# Mutating a minibinder against a Halomonas HNH protein

The target was an HNH endonuclease domain-containing protein from Halomonas.

Target sequence: MSRYACWLEPSIVHEWVQLMQRYDASYDTGTLHLALQWQESCRDTRQVRQLVSQRLQNPTPLPCVWSRSDLHGQKNYAIDHCFPWSRWNNNDLWNLLPTTEKANQAKSDRLPAADVMQRAKLDILHWWQCLDDNATICQQFRDEAAVALPLATPTSPLDAIFNSALLQRQRLKANQQLAEWVGIT

Starting binder: GPNYDPNAPPDSPAFPDALFLAMLDFYERLIARADAGDPDVPPEDVRLARRLMRETRRQWREFKRALQ

This is the structural model for those sequences.
Amino acid sequence: MSRYACWLEPSIVHEWVQLMQRYDASYDTGTLHLALQWQESCRDTRQVRQLVSQRLQNPTPLPCVWSRSDLHGQKNYAIDHCFPWSRWNNNDLWNLLPTTEKANQAKSDRLPAADVMQRAKLDILHWWQCLDDNATICQQFRDEAAVALPLATPTSPLDAIFNSALLQRQRLKANQQLAEWVGIT
Amino acid sequence: GPNYDPNAPPDSPAFPDALFLAMLDFYERLIARADAGDPDVPPEDVRLARRLMRETRRQWREFKRALQ
Repeated sequence: MSRYACWLEPSIVHEWVQLMQRYDASYDTGTLHLALQWQESCRDTRQVRQLVSQRLQNPTPLPCVWSRSDLHGQKNYAIDHCFPWSRWNNNDLWNLLPTTEKANQAKSDRLPAADVMQRAKLDILHWWQCLDDNATICQQFRDEAAVALPLATPTSPLDAIFNSALLQRQRLKANQQLAEWVGIT
Repeated sequence: GPNYDPNAPPDSPAFPDALFLAMLDFYERLIARADAGDPDVPPEDVRLARRLMRETRRQWREFKRALQ
């Protein structure tokens, strides 16, 4: 996953590609490949799906971060990009959250509002603690957060990483004029 | 040659600079074609290219600011 993909709106890359294609059937394939490689390399959520599946073997409740429904009681669950893929191509472990399918569909491609993030905080921190306790992936989780989120470091406490995610939410909203999700009703 | 490294790996700090520069280089070349009188570049595409240049530069400045 590109450490720096979060700084470029997908819509501006899309408009660039469309304009290039209009003007040259032999357009520079290197730059188009660079843009497409960036977009395609980031969408894979299979790693987190496996981590959630493994965690669900433990009978301790694992709540959907948005609705708080225990995922053990669900036929299927979803992996939701907290900050939506269509608005920021980021597959970092901190951004990929366990949810019900219903909550994921309701959120769609919207940015969670600040009060939605605050209501989800304890459940997000609970999931991040599961990642942080996993000896195989904890370093990846922390390094990805430190790269992507303002003020985060690899040794930051999880609460500080959450505050850094709130700062990044504010940056994305300001930069892209995003519609916000008001949460489960 | 371009003012960017087209081979910058995606996990390098040079990667966003390479992508921003590729975008700006394309827009600048398109505008230069129009300024030279190329009939295949209509005025609406020049206006679009100028808007996208401004937005690309704005996002590039924000990226640079965030690295500090």

Every structure and outcome here reflects a computer's prediction of the interface, and none was measured at the bench.

## The second helix and the N-terminal loop

Trial 1 checked binder Gln59 to Glu plus Glu62 to Arg in silico, and it looked like a wash against the parent (the best design so far, here the starting one). Gln59 had hydrogen-bonded to target Glu9, including its backbone, while Glu62 only grazed target Trp7. The variant could not be placed reliably, so its contacts were unknown, and neither mutation was kept.

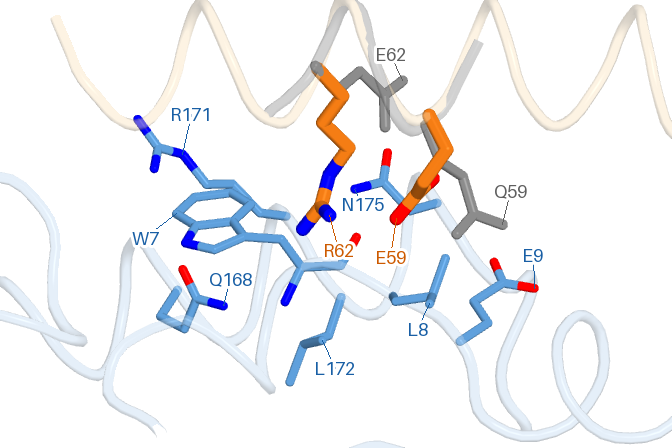
Gln59 to Glu and Glu62 to Arg on the parent's pose near target Trp7, Glu9 and Arg171, with old side chains gray, new ones orange and target residues blue. Throughout, dashed lines are the polar contacts of just the one model drawn; the text follows the consensus of the predictions, so the two can differ.

Trial 2, binder Ala49 to Glu with Glu62 to Ala, was predicted to lower affinity. Ala49 had no consistent target contact and Glu62 very little. With no dependable pose for the variant, the contacts left this loss unexplained.

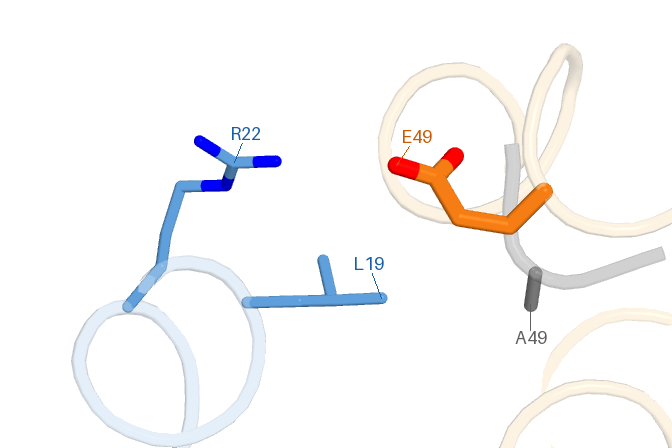
Ala49 to Glu, overlaid on the parent's pose, with target Leu19 and Arg22.

In trial 3, binder Pro13 to Tyr with Arg33 to Leu pushed predicted binding downward. Pro13 had rested against target Tyr4, and Arg33 had brushed target Tyr23. Proline restricts the backbone, so replacing it may have loosened the loop, but the variant's placement was uncertain and either mutation could have been responsible.

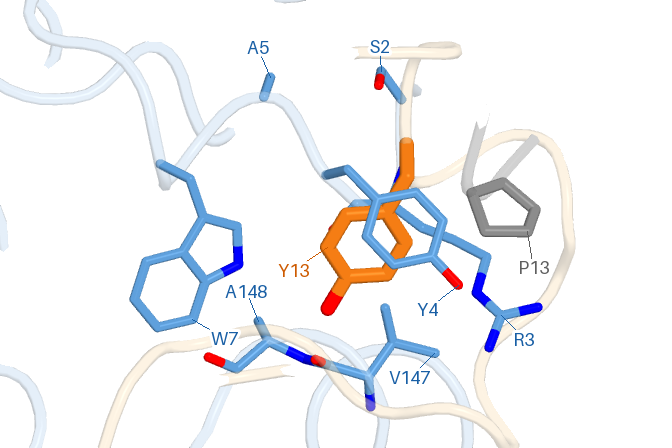
Pro13 to Tyr, overlaid on the parent's pose, near target Tyr4 and Trp7.

Trial 4, binder Ala8 to Val, seemed inconsequential for computed binding and was not kept. No clear pose emerged, but this loop alanine had no regular contact with the target, so a larger hydrophobic group probably had little to reach.

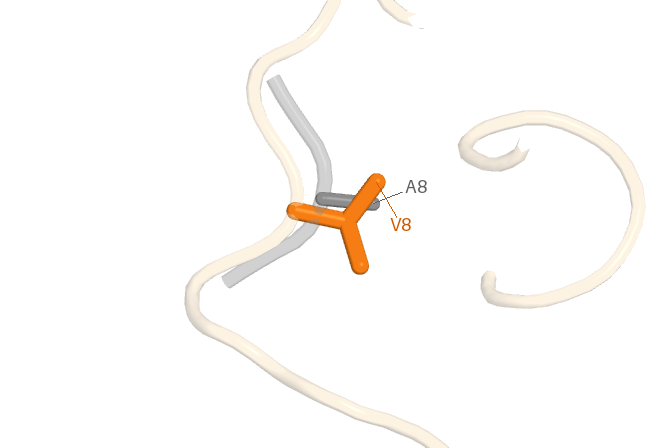
Ala8 to Val, overlaid on the parent's pose, with no target residue close enough to draw.

## Binder Asp45 and the target's Arg22 patch

Trial 5 paired binder Val41 to Ala with Asp45 to Gln, and looked like a downgrade in silico. Val41 had hardly touched target Tyr23. Asp45, however, had formed a salt bridge with target Arg22, hydrogen-bonded to Tyr23 and packed against Leu19 and Tyr23. Glutamine can hydrogen-bond but has no charge, so losing the salt bridge was a plausible cause, although the variant had no trustworthy pose.

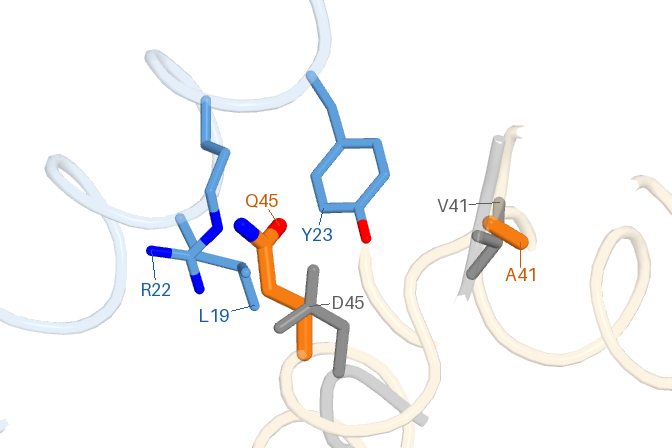
Asp45 to Gln and Val41 to Ala, overlaid on the parent's pose, with target Leu19, Arg22 and Tyr23.

Trial 6, binder Asp11 to Glu with Asp45 to Tyr, came out as affinity-lowering in the prediction. Asp11 had only skimmed target Met1 through Tyr4, and glutamate preserved its charge. Tyrosine at 45 replaced a compact acid with a bulky neutral ring. That made it the likelier culprit, though the mutations were not separated and the pose was unresolved.

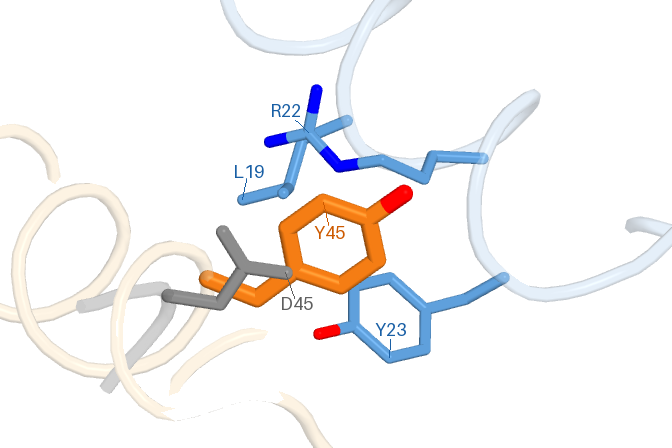
Asp45 to Tyr, overlaid on the parent's pose, with target Leu19, Arg22 and Tyr23.

## The loop edge and the helical face

In trial 7, binder Pro6 to Met left predicted binding basically where it was. Proline had made glancing contact with target Leu34, whereas the longer methionine lay against target Gly30 and Thr31. Extra contact at this edge apparently added little, and the parent stayed.

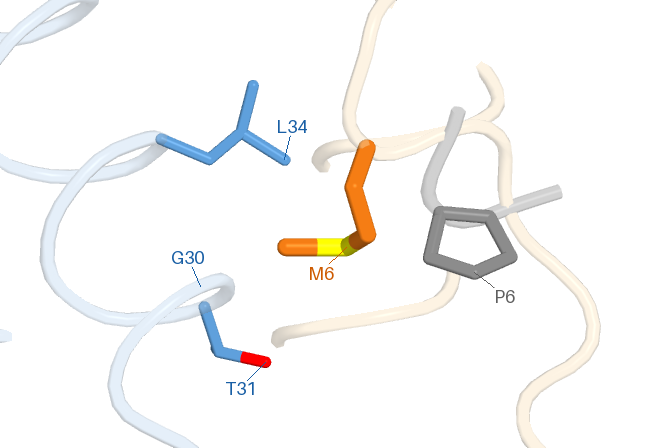
Pro6 to Met with target Gly30, Thr31 and Leu34.

Trial 8 put binder Leu19 to Phe and Leu52 to Phe into the parent, which seemed unfavorable to modelled binding. Binder Leu19 had nestled among target Leu8, Trp16, Leu34 and Trp38, and Leu52 had leaned on target Glu15. Larger, stiffer rings may have crowded these sites, but the variant gave no firm pose to show it.

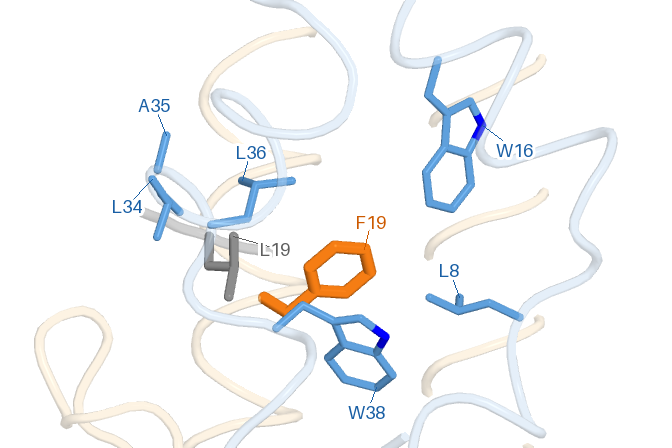
Leu19 to Phe among target Leu8, Trp16, Leu34 and Trp38.

Trial 9 checked binder Phe20 to His with Glu62 to Arg, and the prediction was a wash. Histidine packed against target Leu8 as phenylalanine had. Arg62 traded glutamate's faint touch on target Trp7 for hydrogen bonds to the backbone of target Ala146, Val147 and Leu149. Binder Gln59 also picked up target Leu8, and binder Leu67 reached target Tyr4. Arginine suits exposed backbone carbonyls, but the more polar ring at 20 may have offset any benefit. The pair was not kept.

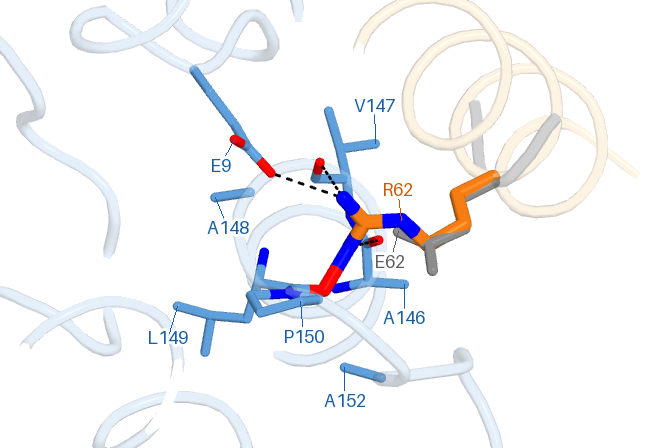
Glu62 to Arg near target Ala146, Val147 and Leu149, with the parent overlaid on the new pose.

Trial 10, binder Met23 to Leu with Glu55 to Leu, was predicted to reduce affinity. Met23 had packed against target Ile12 and Trp16, while Glu55 touched Ile12 and sat near the like-charged target Glu9. Removing that possible repulsion was not enough to give a net gain. Branched leucine may have fitted less well than flexible methionine, though the pose was too uncertain to tell.

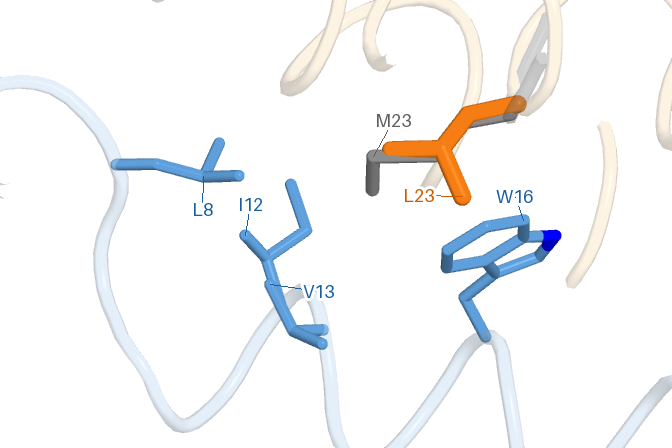
Met23 to Leu, overlaid on the parent's pose, with target Leu8, Ile12 and Trp16.

Trial 11, binder Trp60 to Tyr with Glu62 to Arg, pushed predicted binding upward. Neither ring at 60 held a steady target contact. Arg62 now packed against target Asn175 and hydrogen-bonded to its backbone, while binder Ala22 lost target Trp16 and binder Phe63 lost target Tyr4. Arg62 had already appeared in variants that gained nothing, so its hydrogen bonding was an incomplete explanation, and Tyr60 may have helped indirectly. Both mutations were carried into the new parent.

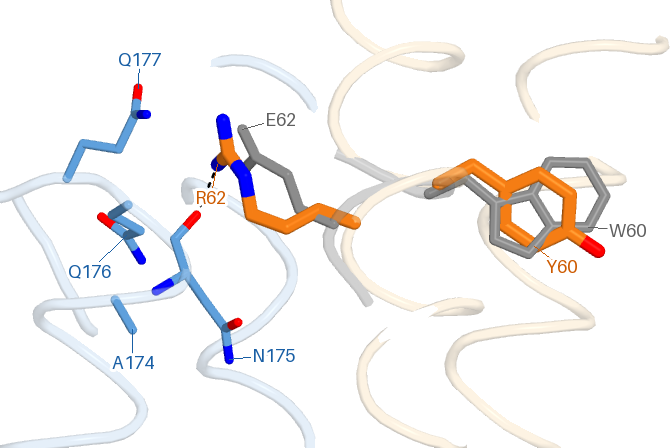
Glu62 to Arg and Trp60 to Tyr near target Asn175, with the previous parent overlaid on the new pose.

## The first helix and the flanking aromatics

In trial 12, binder Leu30 to Ile seemed unfavorable to predicted binding. Both side chains packed against target Leu19 and Tyr23, but the binder shifted: its Arg33 settled on target Tyr23, and its Arg62 lost the hydrogen bond to target Asn175. Isoleucine branches closer to the backbone, which may have nudged the helix even though its partners were unchanged.

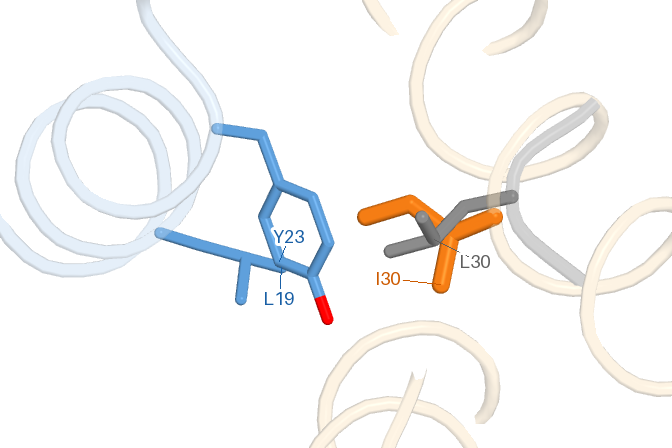
Leu30 to Ile with target Leu19 and Tyr23, the parent overlaid on the new pose.

Trial 13 checked binder Phe15 to Tyr, which also looked like a downgrade in silico. Phenylalanine had packed against target Leu34, Gln37 and Trp38. Tyrosine only grazed them, and the binder moved. The added hydroxyl probably suited this largely hydrophobic patch poorly.

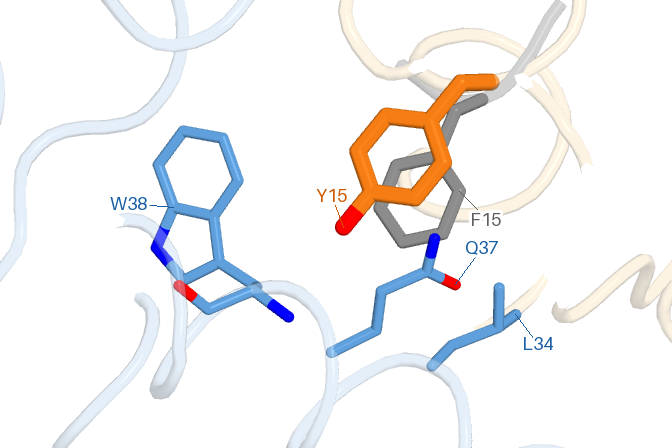
Phe15 to Tyr with target Leu34, Gln37 and Trp38, the parent overlaid on the new pose.

Trial 14, binder Ser12 to Tyr with Phe63 to Leu, was computed to be affinity-lowering. Ser12 had lightly touched target Tyr4, and Phe63 had rested on target Trp7. A large ring might have disturbed the binder's loop, but without a reliable pose the loss could not be assigned to either mutation.

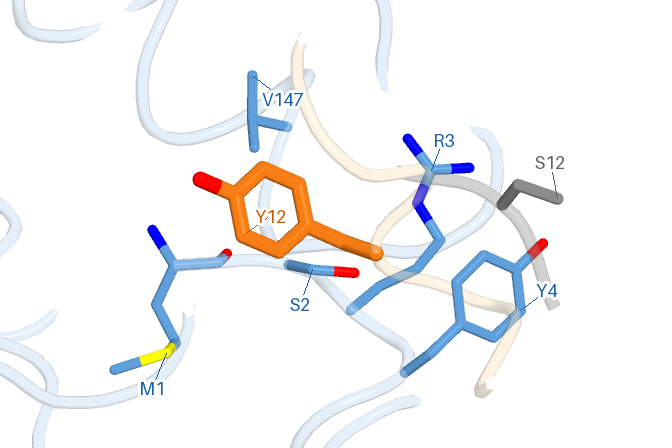
Ser12 to Tyr, overlaid on the parent's pose, near target Met1 through Tyr4 and Val147.

In trial 15, binder Asp45 to Val with Phe63 to Lys drove predicted binding sharply downward. The variant could not be positioned with confidence. Valine could supply neither Asp45's salt bridge to target Arg22 nor its hydrogen bond to Tyr23, and lysine put a charge where a hydrophobic ring had met target Trp7. Disrupting both ends of the interface could explain the size of the drop.

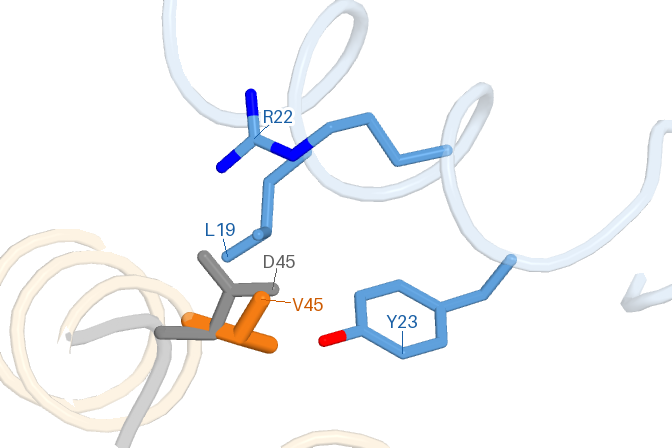
Asp45 to Val, overlaid on the parent's pose, with target Leu19, Arg22 and Tyr23.

## Around target Trp7 and Glu9

In trial 16, binder Gln59 to Glu seemed favorable to predicted binding. Glutamine had packed against target Glu9 and hydrogen-bonded to its backbone. Glutamate kept that bond, packed against target Trp7, Leu8 and Ile12, and formed a salt bridge with target Arg171, which probably outweighed the nearby negative charge of Glu9. Binder Pro6, Ala18 and Leu19 gained contacts with target Gly30, Leu34 and Trp7 respectively, while Arg62 lost its bond to target Asn175.

This variant became the parent. It differed from the neutral variant of trial 1 only by Tyr60, which suggested that the benefit of Glu59 depended on its neighbor.

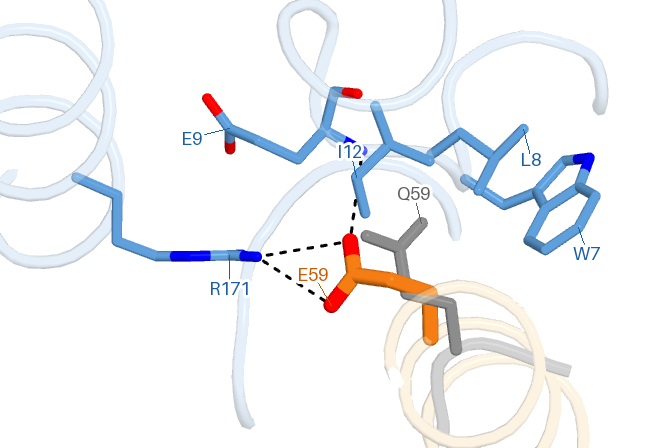
Gln59 to Glu with target Trp7, Glu9 and Arg171, the previous parent overlaid on the new pose.

Trial 17 checked binder Ala22 to Gly with Phe63 to Leu, and it looked like a large upgrade in silico. Glycine kept just a trace of alanine's contact with target Thr31, while leucine packed against target Trp7 and Val147 as phenylalanine had. Binder Pro10 gained a backbone-to-backbone hydrogen bond with target Tyr4 and packing against Ala5, and binder Phe15 reached target Trp7. Meanwhile, binder Tyr4, Pro6 and Phe15 let go of target Leu34, Gly30 and Gln37 respectively.

The smaller side chains may have let the binder settle against the target's N-terminal loop. Leu63 had also been part of the loss in trial 14, however, and Gly22 was never tried alone, so the credit went to the pair. Both were kept.

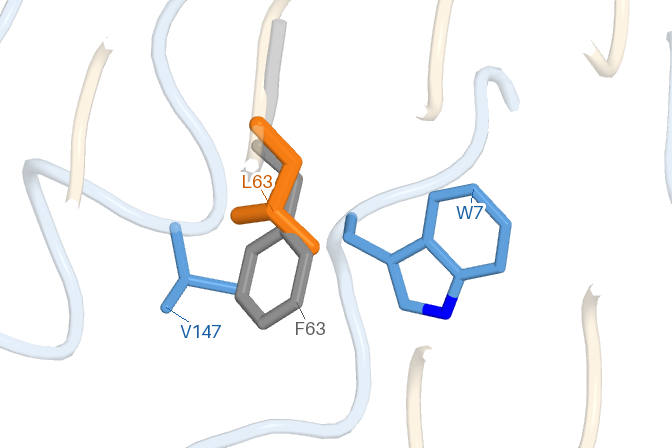
Phe63 to Leu with target Trp7 and Val147.

## What the target wants from a binder

The best design came from trial 17 and carried Ala22 to Gly, Gln59 to Glu, Trp60 to Tyr, Glu62 to Arg and Phe63 to Leu. Its predicted binding was far better than the starting design's, with a confidently modelled interface.

Final binder: GPNYDPNAPPDSPAFPDALFLGMLDFYERLIARADAGDPDVPPEDVRLARRLMRETRREYRRLKRALQ

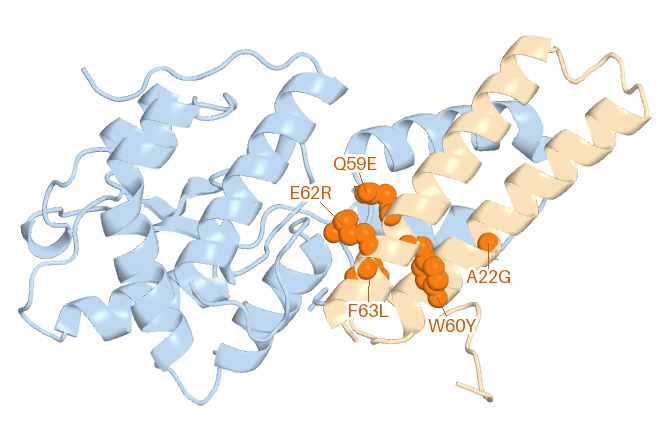
The final complex, with the target pale blue, the binder pale orange and the side chains that differ from the start as orange spheres.

The predictions favored a hydrophobic face over target Trp7, Leu8, Ile12, Trp16 and Leu19. Binder Phe15, Leu19, Phe20, Tyr60 and Leu63 gathered around Trp7, while Met23, Phe26 and Tyr27 covered Trp16. Leu30 met target Leu19 and Tyr23, Leu52 met Ile12, and prolines 10, 13 and 16 lay along the target's N-terminal loop. Shape mattered: phenylalanine was preferred to tyrosine at 15, leucine to isoleucine at 30, and Gly22 with Leu63 to the larger original pair.

Around that face, the predictions favored matched charges: binder Asp45 against target Arg22, and Glu59 against Arg171 with Tyr60 beside it. Binder Arg51 paired with target Glu15 but was never varied. Arg62 ended up hydrogen-bonded to the backbone of target Trp7, though its partners changed too often to make it a dependable anchor.

The clearest things to avoid were Tyr15 and Ile30. Paired mutations also cautioned against a neutral residue at 45, lysine at 63, leucines at 23 and 55, and bulky rings at 12, 13, 19 or 52. Larger hydrophobic side chains at loop positions 6 and 8 brought no predicted gain.